The nanobody covered a largely helical surface of its target, made up of one long helix, the end of a second and the neighboring loops. The target was an SNF2-family superfamily II DNA/RNA helicase from Pseudomonadales, and the sequence shown may be one domain of it. All structures and outcomes below were computed by structure prediction, and none was measured in an experiment.

Target sequence: MTVSAAESSSRNLLLRMKEGGFDFARIHAIDFYVVFPAQAPAQRAAQLFRGESLNTQVYLRANGSWYLQVSKVMHASHAEIDDFEHSLEALVLPFGGIADGWGVTQEPGTSCAESPGRF

Starting nanobody: QVQLVESGGGSVQAGGSLRLSCAASGYTFSIAVMGWFRQAPGKEREGVAALLTSDGIAYYADSVKGRFTVSLDNAKNTVYLQMNSLKPEDTALYYCAAVEVKYVGGGIDIKRLYWGQGTQVTVSA

This is the structural model for those sequences.
Amino acid sequence: MTVSAAESSSRNLLLRMKEGGFDFARIHAIDFYVVFPAQAPAQRAAQLFRGESLNTQVYLRANGSWYLQVSKVMHASHAEIDDFEHSLEALVLPFGGIADGWGVTQEPGTSCAESPGRF
Amino acid sequence: QVQLVESGGGSVQAGGSLRLSCAASGYTFSIAVMGWFRQAPGKEREGVAALLTSDGIAYYADSVKGRFTVSLDNAKNTVYLQMNSLKPEDTALYYCAAVEVKYVGGGIDIKRLYWGQGTQVTVSA
């Protein structure tokens, strides 16, 4: 598997956030998405996570794919996002998980940009 | 601080076998996943095989299923890649990878992904 598509999407998303006036100086809850072939491996991978700065959800999207969302409170820097996304991708690989991008919800008091990484 | 030391690369003829090893040291917490990635000249790095250290759940790329076996010696934090029936298409720089985590209340908090420097595998026709 390759990670090049996720990296390209991250640059585009960060550019849109900058154009929308996103406050990069503050920490935010950043959502990372992993797609799985079935519910059971998604739930098994989710059981790995705990910690005050991480939250997880397992859900079925309308396209029929099972997703794990991992939310981490961090700065939206390209380096920090890439580091975490690559670490997450490697961690879920034994479960058949594939990294499927990331997103962020705009906090009050910033520009009205939406979280473009959500589909 | 974490060091991954790879060994076992080299040159073989098609149909041959090699065994790679990678020992992890210098970690502060625990290693949750160990595995192998490879990169051929002009191509993107790809996952080859990986396993979860706690229970041995393993992944294999479709291109290596049935030919490669990943295994772990937990006492040594050493992962192995047994590569059988090697093909010229397997020629690449093989990197060991490890994910360091901190166990917190029965779960994990991801600390960092580490890479080895790579070991060359060359398969001639």

Residues were numbered sequentially along each chain, without an antibody numbering scheme. In the starting model, the binder's CDR1 and CDR2 loops lay over target Leu91 to Phe95, while CDR3 reached from the long helix across to target Leu48 and Phe49. Each mutant was made from, and compared with, the best design up to that point, called the parent sequence.

Replacing Val33 with Ala in CDR1 gave a mutant that was predicted to bind far worse. The valine had rested against target Leu91 and Pro94, and without it no reliable complex was obtained. In this parent sequence, its branched side chain may have supplied nonpolar contact that a lone methyl group could not.

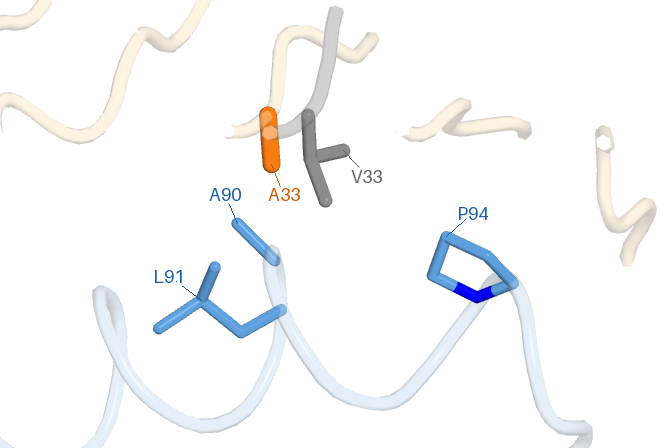
Binder Val33 to Ala beside target Ala90, Leu91 and Pro94, with the old side chain in gray, the new one in orange and the target's residues in blue. Dashes in these pictures mark polar contacts in a single prediction; the description keeps to bonds found in a majority of the models.

A mutant combining Leu52 to Phe in CDR2 with Ile108 to Phe in CDR3 was expected to be a much weaker binder. Leu52 had covered target Pro94 and Phe95. Ile108 had lain against target Leu48, Phe49 and Leu91, with a main-chain hydrogen bond to Leu48. Both replacements added bulk while remaining hydrophobic, but the mutant could not be placed reliably, and their effects could not be separated.

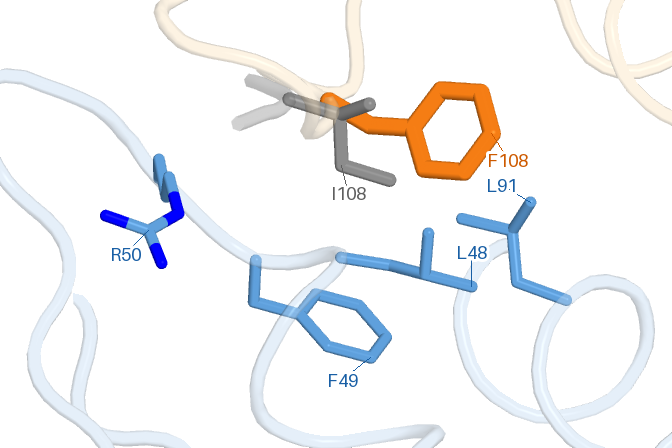
Binder Ile108 to Phe, with target Leu48, Phe49, Arg50 and Leu91.

Arg112 to Lys in CDR3 left predicted binding about the same. Both positively charged side chains only grazed target Ser87. New hydrogen bonds appeared from the backbone of binder Gly107 to target Arg50 and from that of binder Ile108 to target Ser53, but they brought no clear advantage.

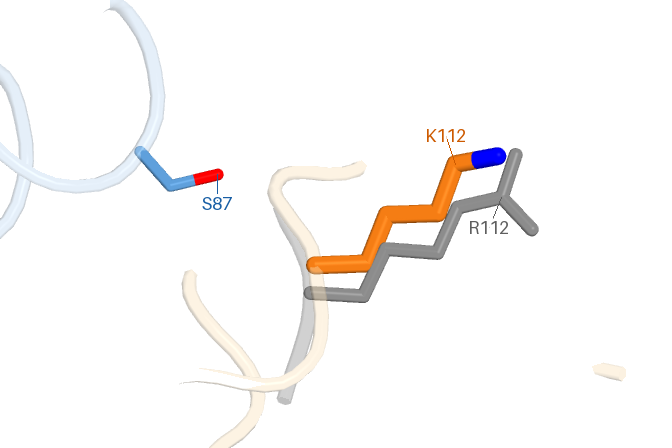
Binder Arg112 to Lys near target Ser87.

With Asp55 changed to Lys in CDR2, the nanobody was predicted to bind far worse. Neither side chain made a lasting contact with the target, and the only loss was between binder Val99 and target Ala90. The contacts did not explain so large an effect, although reversing the charge may have altered the loop or its longer-range electrostatics.

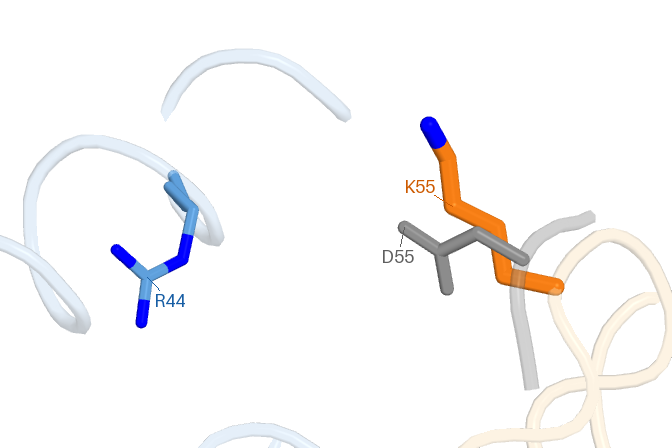
Binder Asp55 to Lys, shown with target Arg44.

The CDR2 replacement Ala58 to Val was expected to bind about as well as the parent sequence. Either residue made only marginal contact with target Pro94, so the added methyl groups apparently had little to engage.

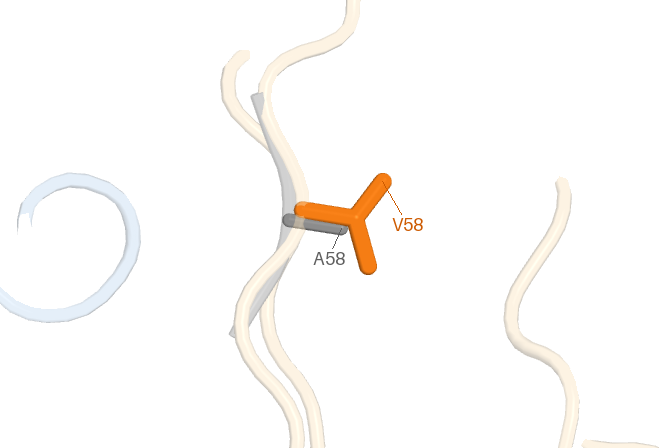
Binder Ala58 to Val, with no target residue close enough to be drawn.

Leu51 to Trp together with Tyr59 to Asn, both in CDR2, was predicted to bind better, and this mutant became the parent sequence. Leu51 had brushed target Pro94, whereas the tryptophan had no consistent partner. Asn59 kept the tyrosine's contacts with target Leu93 and Pro94 and added a hydrogen bond to the Leu93 backbone. A short amide suits an exposed main-chain group, making this a plausible source of the gain, though neither replacement was tested alone.

The surrounding contacts also shifted. Binder Phe37 gained target His86 and Glu89, and binder Val33 exchanged target Pro94 for Ala90. Binder Val99 lost target Ala90, and binder Leu113 lost its backbone hydrogen bond to target Ser87.

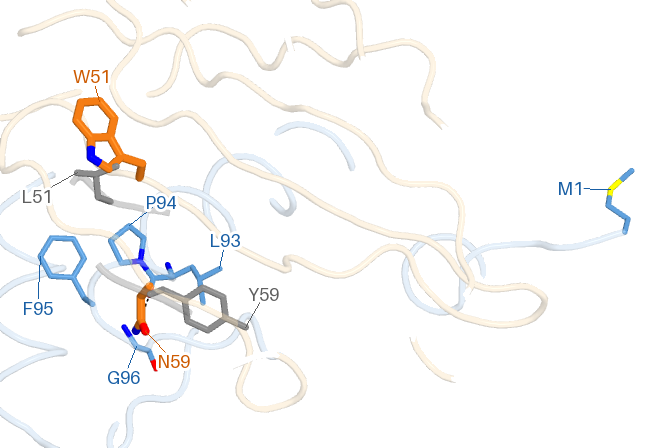
Binder Tyr59 to Asn and Leu51 to Trp, with target Leu93, Pro94, Phe95 and Gly96.

The CDR3 pair Ile110 to Gln and Leu113 to Glu was expected to make a much weaker binder. Ile110 had sat among target Phe49, Phe84, Ser87 and Leu91, and Leu113 had lain along target Asp83 and His86. The mutant had no dependable binding position. A polar amide in a mostly hydrophobic patch and a negative charge beside Asp83 could each have been responsible.

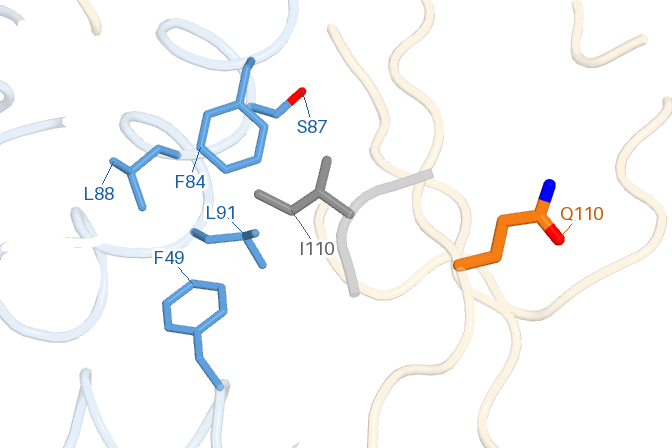
Binder Ile110 to Gln, laid onto the earlier design's pose, with target Phe49, Phe84, Ser87, Leu88 and Leu91.

A mutant carrying Val99 to Pro and Val104 to Leu, also in CDR3, was predicted to bind far worse. Val99 had contacted target Ser87 and Leu91, while Val104 had only skimmed target Gly51. The modelled complex became uncertain. Proline restricts the backbone and removes its hydrogen-bond donor, so it may have distorted the base of the loop, but an effect of the leucine was not excluded.

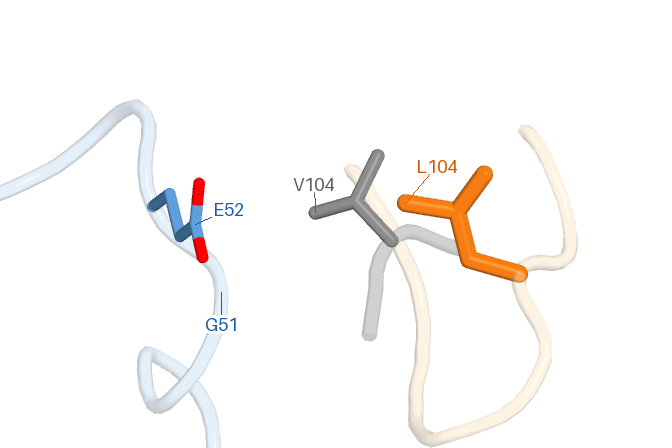
Binder Val104 to Leu, laid onto the earlier design's pose, with target Gly51 and Glu52.

When Ala50 in CDR2 was changed to Thr and Ile108 to Glu, the expected result was a much weaker binder. Ala50 had fitted against target Leu93 and Pro94, and Ile108 against target Leu48, Phe49 and Leu91. No convincing complex formed. Burying a carboxylate among such residues is usually costly, and the larger, polar threonine may also have fitted poorly.

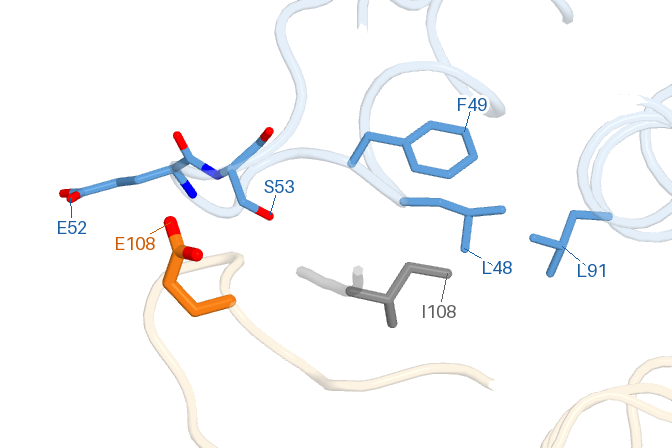
Binder Ile108 to Glu, laid onto the earlier design's pose, with target Leu48, Phe49, Glu52, Ser53 and Leu91.

Arg112 to Lys, repeated in the current parent sequence, was predicted to bind worse. The arginine had no persistent target contact, and the lysine just reached target Ser87. Elsewhere, binder Phe37 lost target His86, and binder Gly47 lost a backbone hydrogen bond to target Glu89. Binder Val33 moved from target Ala90 back to Pro94, and binder Leu113 gained target Ser87. Since this replacement had earlier been neutral, its cost here was probably indirect, through a shift in how the nanobody sat on the helix.

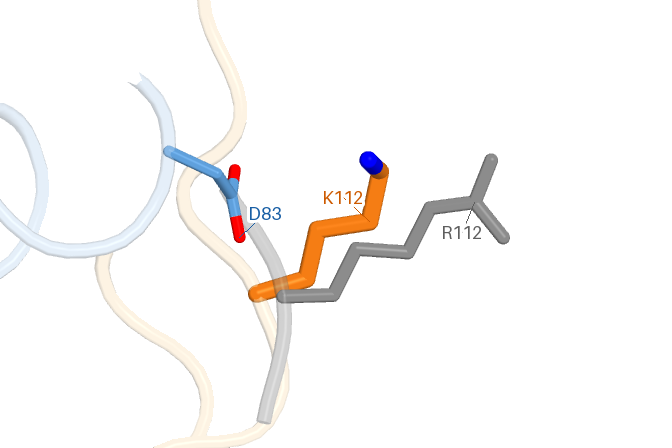
Binder Arg112 to Lys, shown with target Asp83.

Combining Ser30 to Asn in CDR1 with Ile108 to Phe produced what was expected to be a stronger binder, and both replacements were carried forward. Position 30 had no regular target contact with either residue. Phe108 retained the contacts with target Leu48, Phe49 and Leu91, and its main chain now hydrogen-bonded to target Arg50 as well as Leu48. The adjacent binder Asp109 gained a salt bridge to target Lys72.

The aromatic ring may have seated the loop more snugly, although its contribution was not isolated from that of Asn30. The earlier loss with Phe108 therefore seemed to reflect the accompanying Phe52 or the different parent sequence.

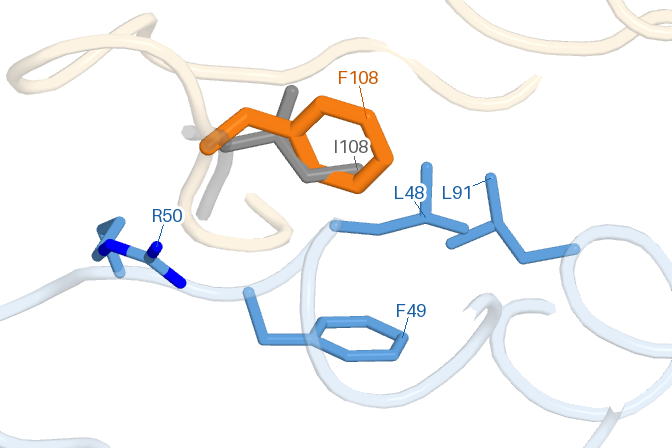
Binder Ile108 to Phe, with target Leu48, Phe49, Arg50 and Leu91.

Val33 to Ala, made again in this new background, was predicted to bind better and gave the next parent sequence. The valine had touched target Ala90 and Leu91, and the alanine kept only Leu91. Binder Leu52 now also reached target Leu91, while binder Ile57 lost target Pro94. The same replacement had been very damaging in the starting design. With the interface rearranged by the intervening replacements, a smaller residue may have made room for Leu52 without leaving the helix poorly covered.

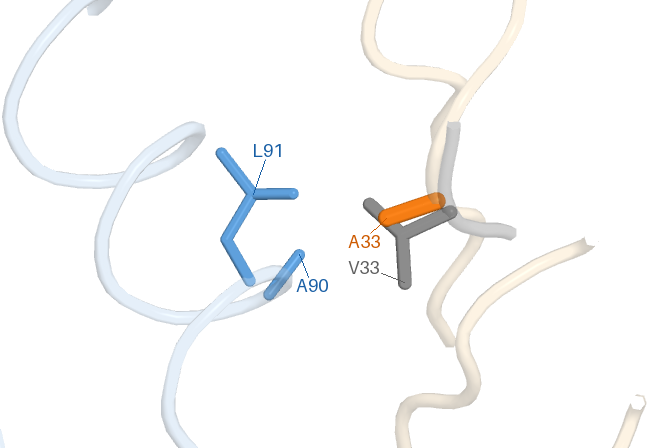
Binder Val33 to Ala beside target Ala90 and Leu91.

The mutant with Ala33 to Trp and Asp109 to Tyr was expected to be a far weaker binder. Ala33 had abutted target Leu91. Asp109 had contacted target Gly51 and Leu54, bonded through its main chain to target Arg50 and paired with target Lys72. The mutant's position on the target could not be established. Tryptophan may have been too large beside the helix, and tyrosine could not preserve the salt bridge.

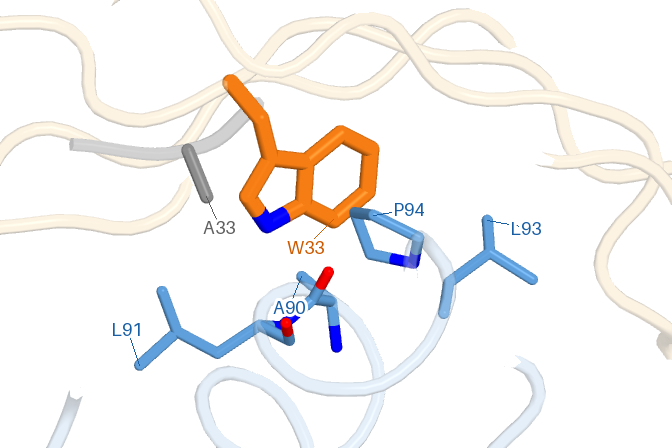
Binder Ala33 to Trp, with target Ala90, Leu91, Leu93 and Pro94.

Shortening Ile57 to Val in CDR2 made no appreciable difference to predicted binding. Both residues lay at the fringe of target Pro94, where the missing carbon evidently mattered little.

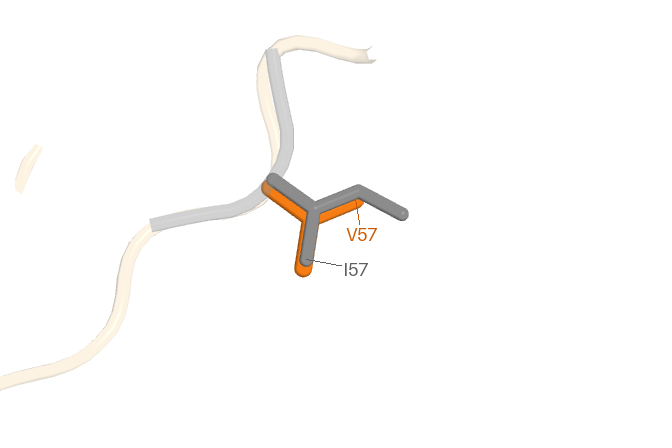
Binder Ile57 to Val, with no target residue close enough to be drawn.

Ala50 to Met with Phe108 to Leu was predicted to bind worse. Met50 still contacted target Ala90, Leu93 and Pro94, and Leu108 kept the phenylalanine's nonpolar partners and main-chain hydrogen bonds. However, binder Ala33 and Leu52 both lost target Leu91, and binder Asn59 lost its close fit against target Leu93, while binder Ile57 regained target Pro94. These changes clustered around position 50, suggesting that the methionine displaced its neighbors.

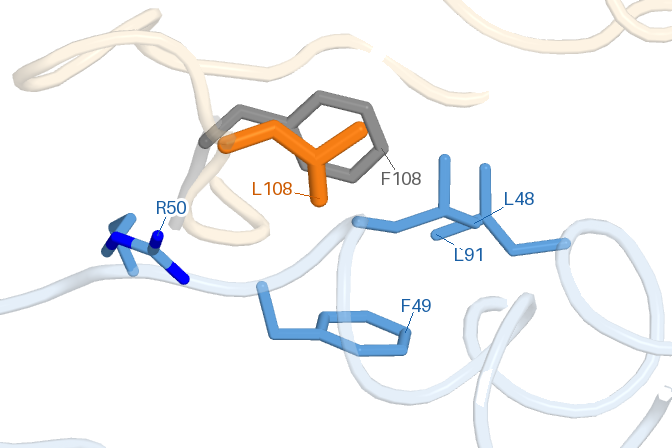
Binder Phe108 to Leu, with target Leu48, Phe49, Arg50 and Leu91.

A much weaker binder was expected from Ala50 to Trp combined with Asp109 to Val. The alanine had nestled against target Ala90, Leu93 and Pro94, and the aspartate had formed the salt bridge to target Lys72. No trustworthy complex emerged. Crowding by the indole ring and loss of the charge pair were both reasonable explanations, and this mutant did not distinguish them.

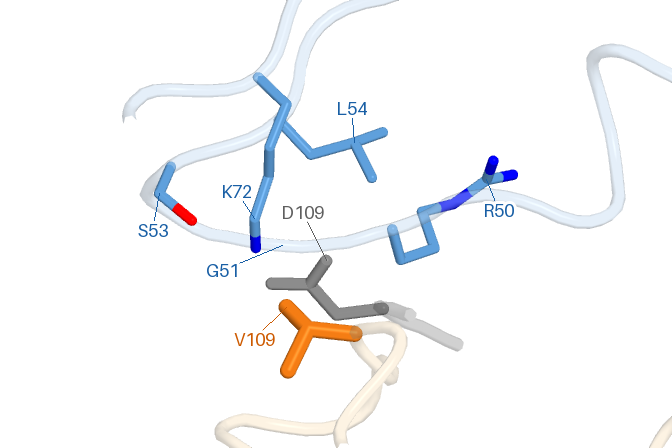
Binder Asp109 to Val, laid onto the earlier design's pose, with target Arg50, Gly51, Ser53, Leu54 and Lys72.

Ala50 to Met alone was predicted to bind worse. The methionine touched the same target residues as the alanine, but binder Ala33 and Leu52 again lost target Leu91, and binder Asn59 no longer lay against target Leu93. New contacts from binder Ile57 to target Pro94 and Phe95 did not compensate. Methionine was thus sufficient to cause a predicted loss without Leu108, probably because its length held the surrounding residues off the helix.

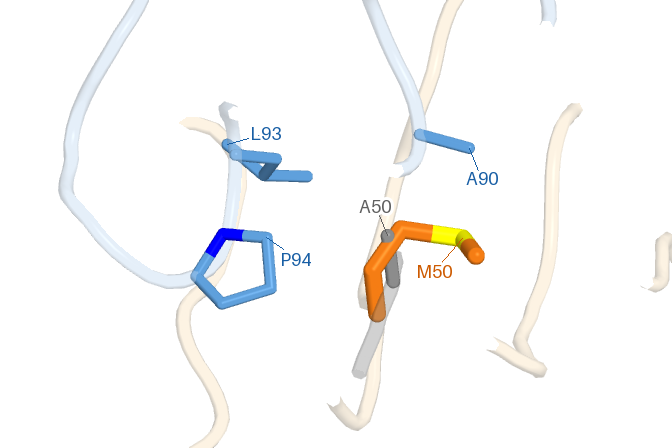
Binder Ala50 to Met, with target Ala90, Leu93 and Pro94.

Changing Trp51 to Met in CDR2 was expected to leave binding essentially unchanged, and the parent sequence was retained. Both side chains had only glancing contact with target Pro94, which binder Ile57 now touched more closely. The dispensability of the tryptophan supported, without proving, the idea that Asn59 had driven their joint gain.

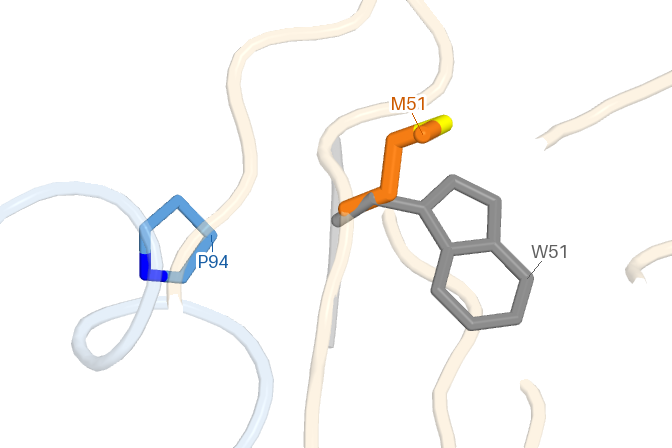
Binder Trp51 to Met near target Pro94.

The best design overall carried Ser30 to Asn, Val33 to Ala, Leu51 to Trp, Tyr59 to Asn and Ile108 to Phe. It was predicted to bind far better than the starting nanobody, and its interface was modelled with confidence.

Final nanobody: QVQLVESGGGSVQAGGSLRLSCAASGYTFNIAAMGWFRQAPGKEREGVAAWLTSDGIANYADSVKGRFTVSLDNAKNTVYLQMNSLKPEDTALYYCAAVEVKYVGGGFDIKRLYWGQGTQVTVSA

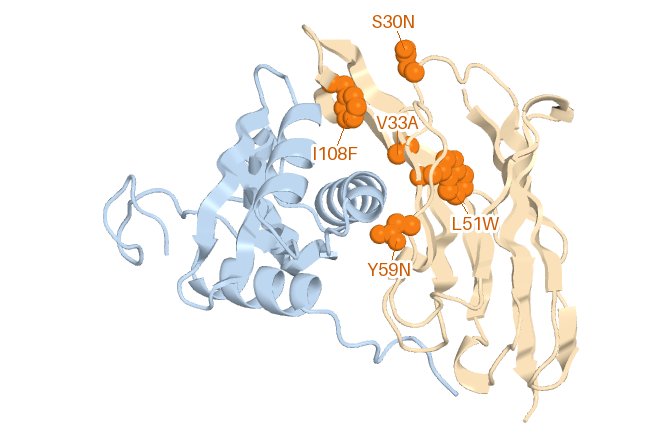
The whole final complex, with the target in pale blue, the binder in pale orange and the side chains that differ from the start as orange spheres.

For this target, the predictions favored hydrophobic binder residues at positions 108 and 110, here phenylalanine and isoleucine, over target Leu48, Phe49, Phe84 and Leu91. Beside them, binder Asp109 paired with target Lys72, and the CDR3 main chain bonded to target Leu48 and Arg50. Along the long helix, the favored arrangement was a small Ala50, Leu52 across target Leu91, Pro94 and Phe95, and Asn59 bonding to the target Leu93 backbone. Binder Val99, Leu113 and the framework residue Phe37 covered more of that helix. Alanine was preferred at position 33 only after the other retained replacements were in place, and positions 51, 57 and 58 tolerated the nonpolar exchanges tried.

The predictions argued against methionine at binder position 50, lysine at 55 and, depending on the background, lysine at 112. On the less direct evidence of paired replacements, they also disfavored aromatic bulk at 33, 50 or 52, proline at 99, removal of the charge at 109, and polar or acidic side chains at 108, 110 and 113.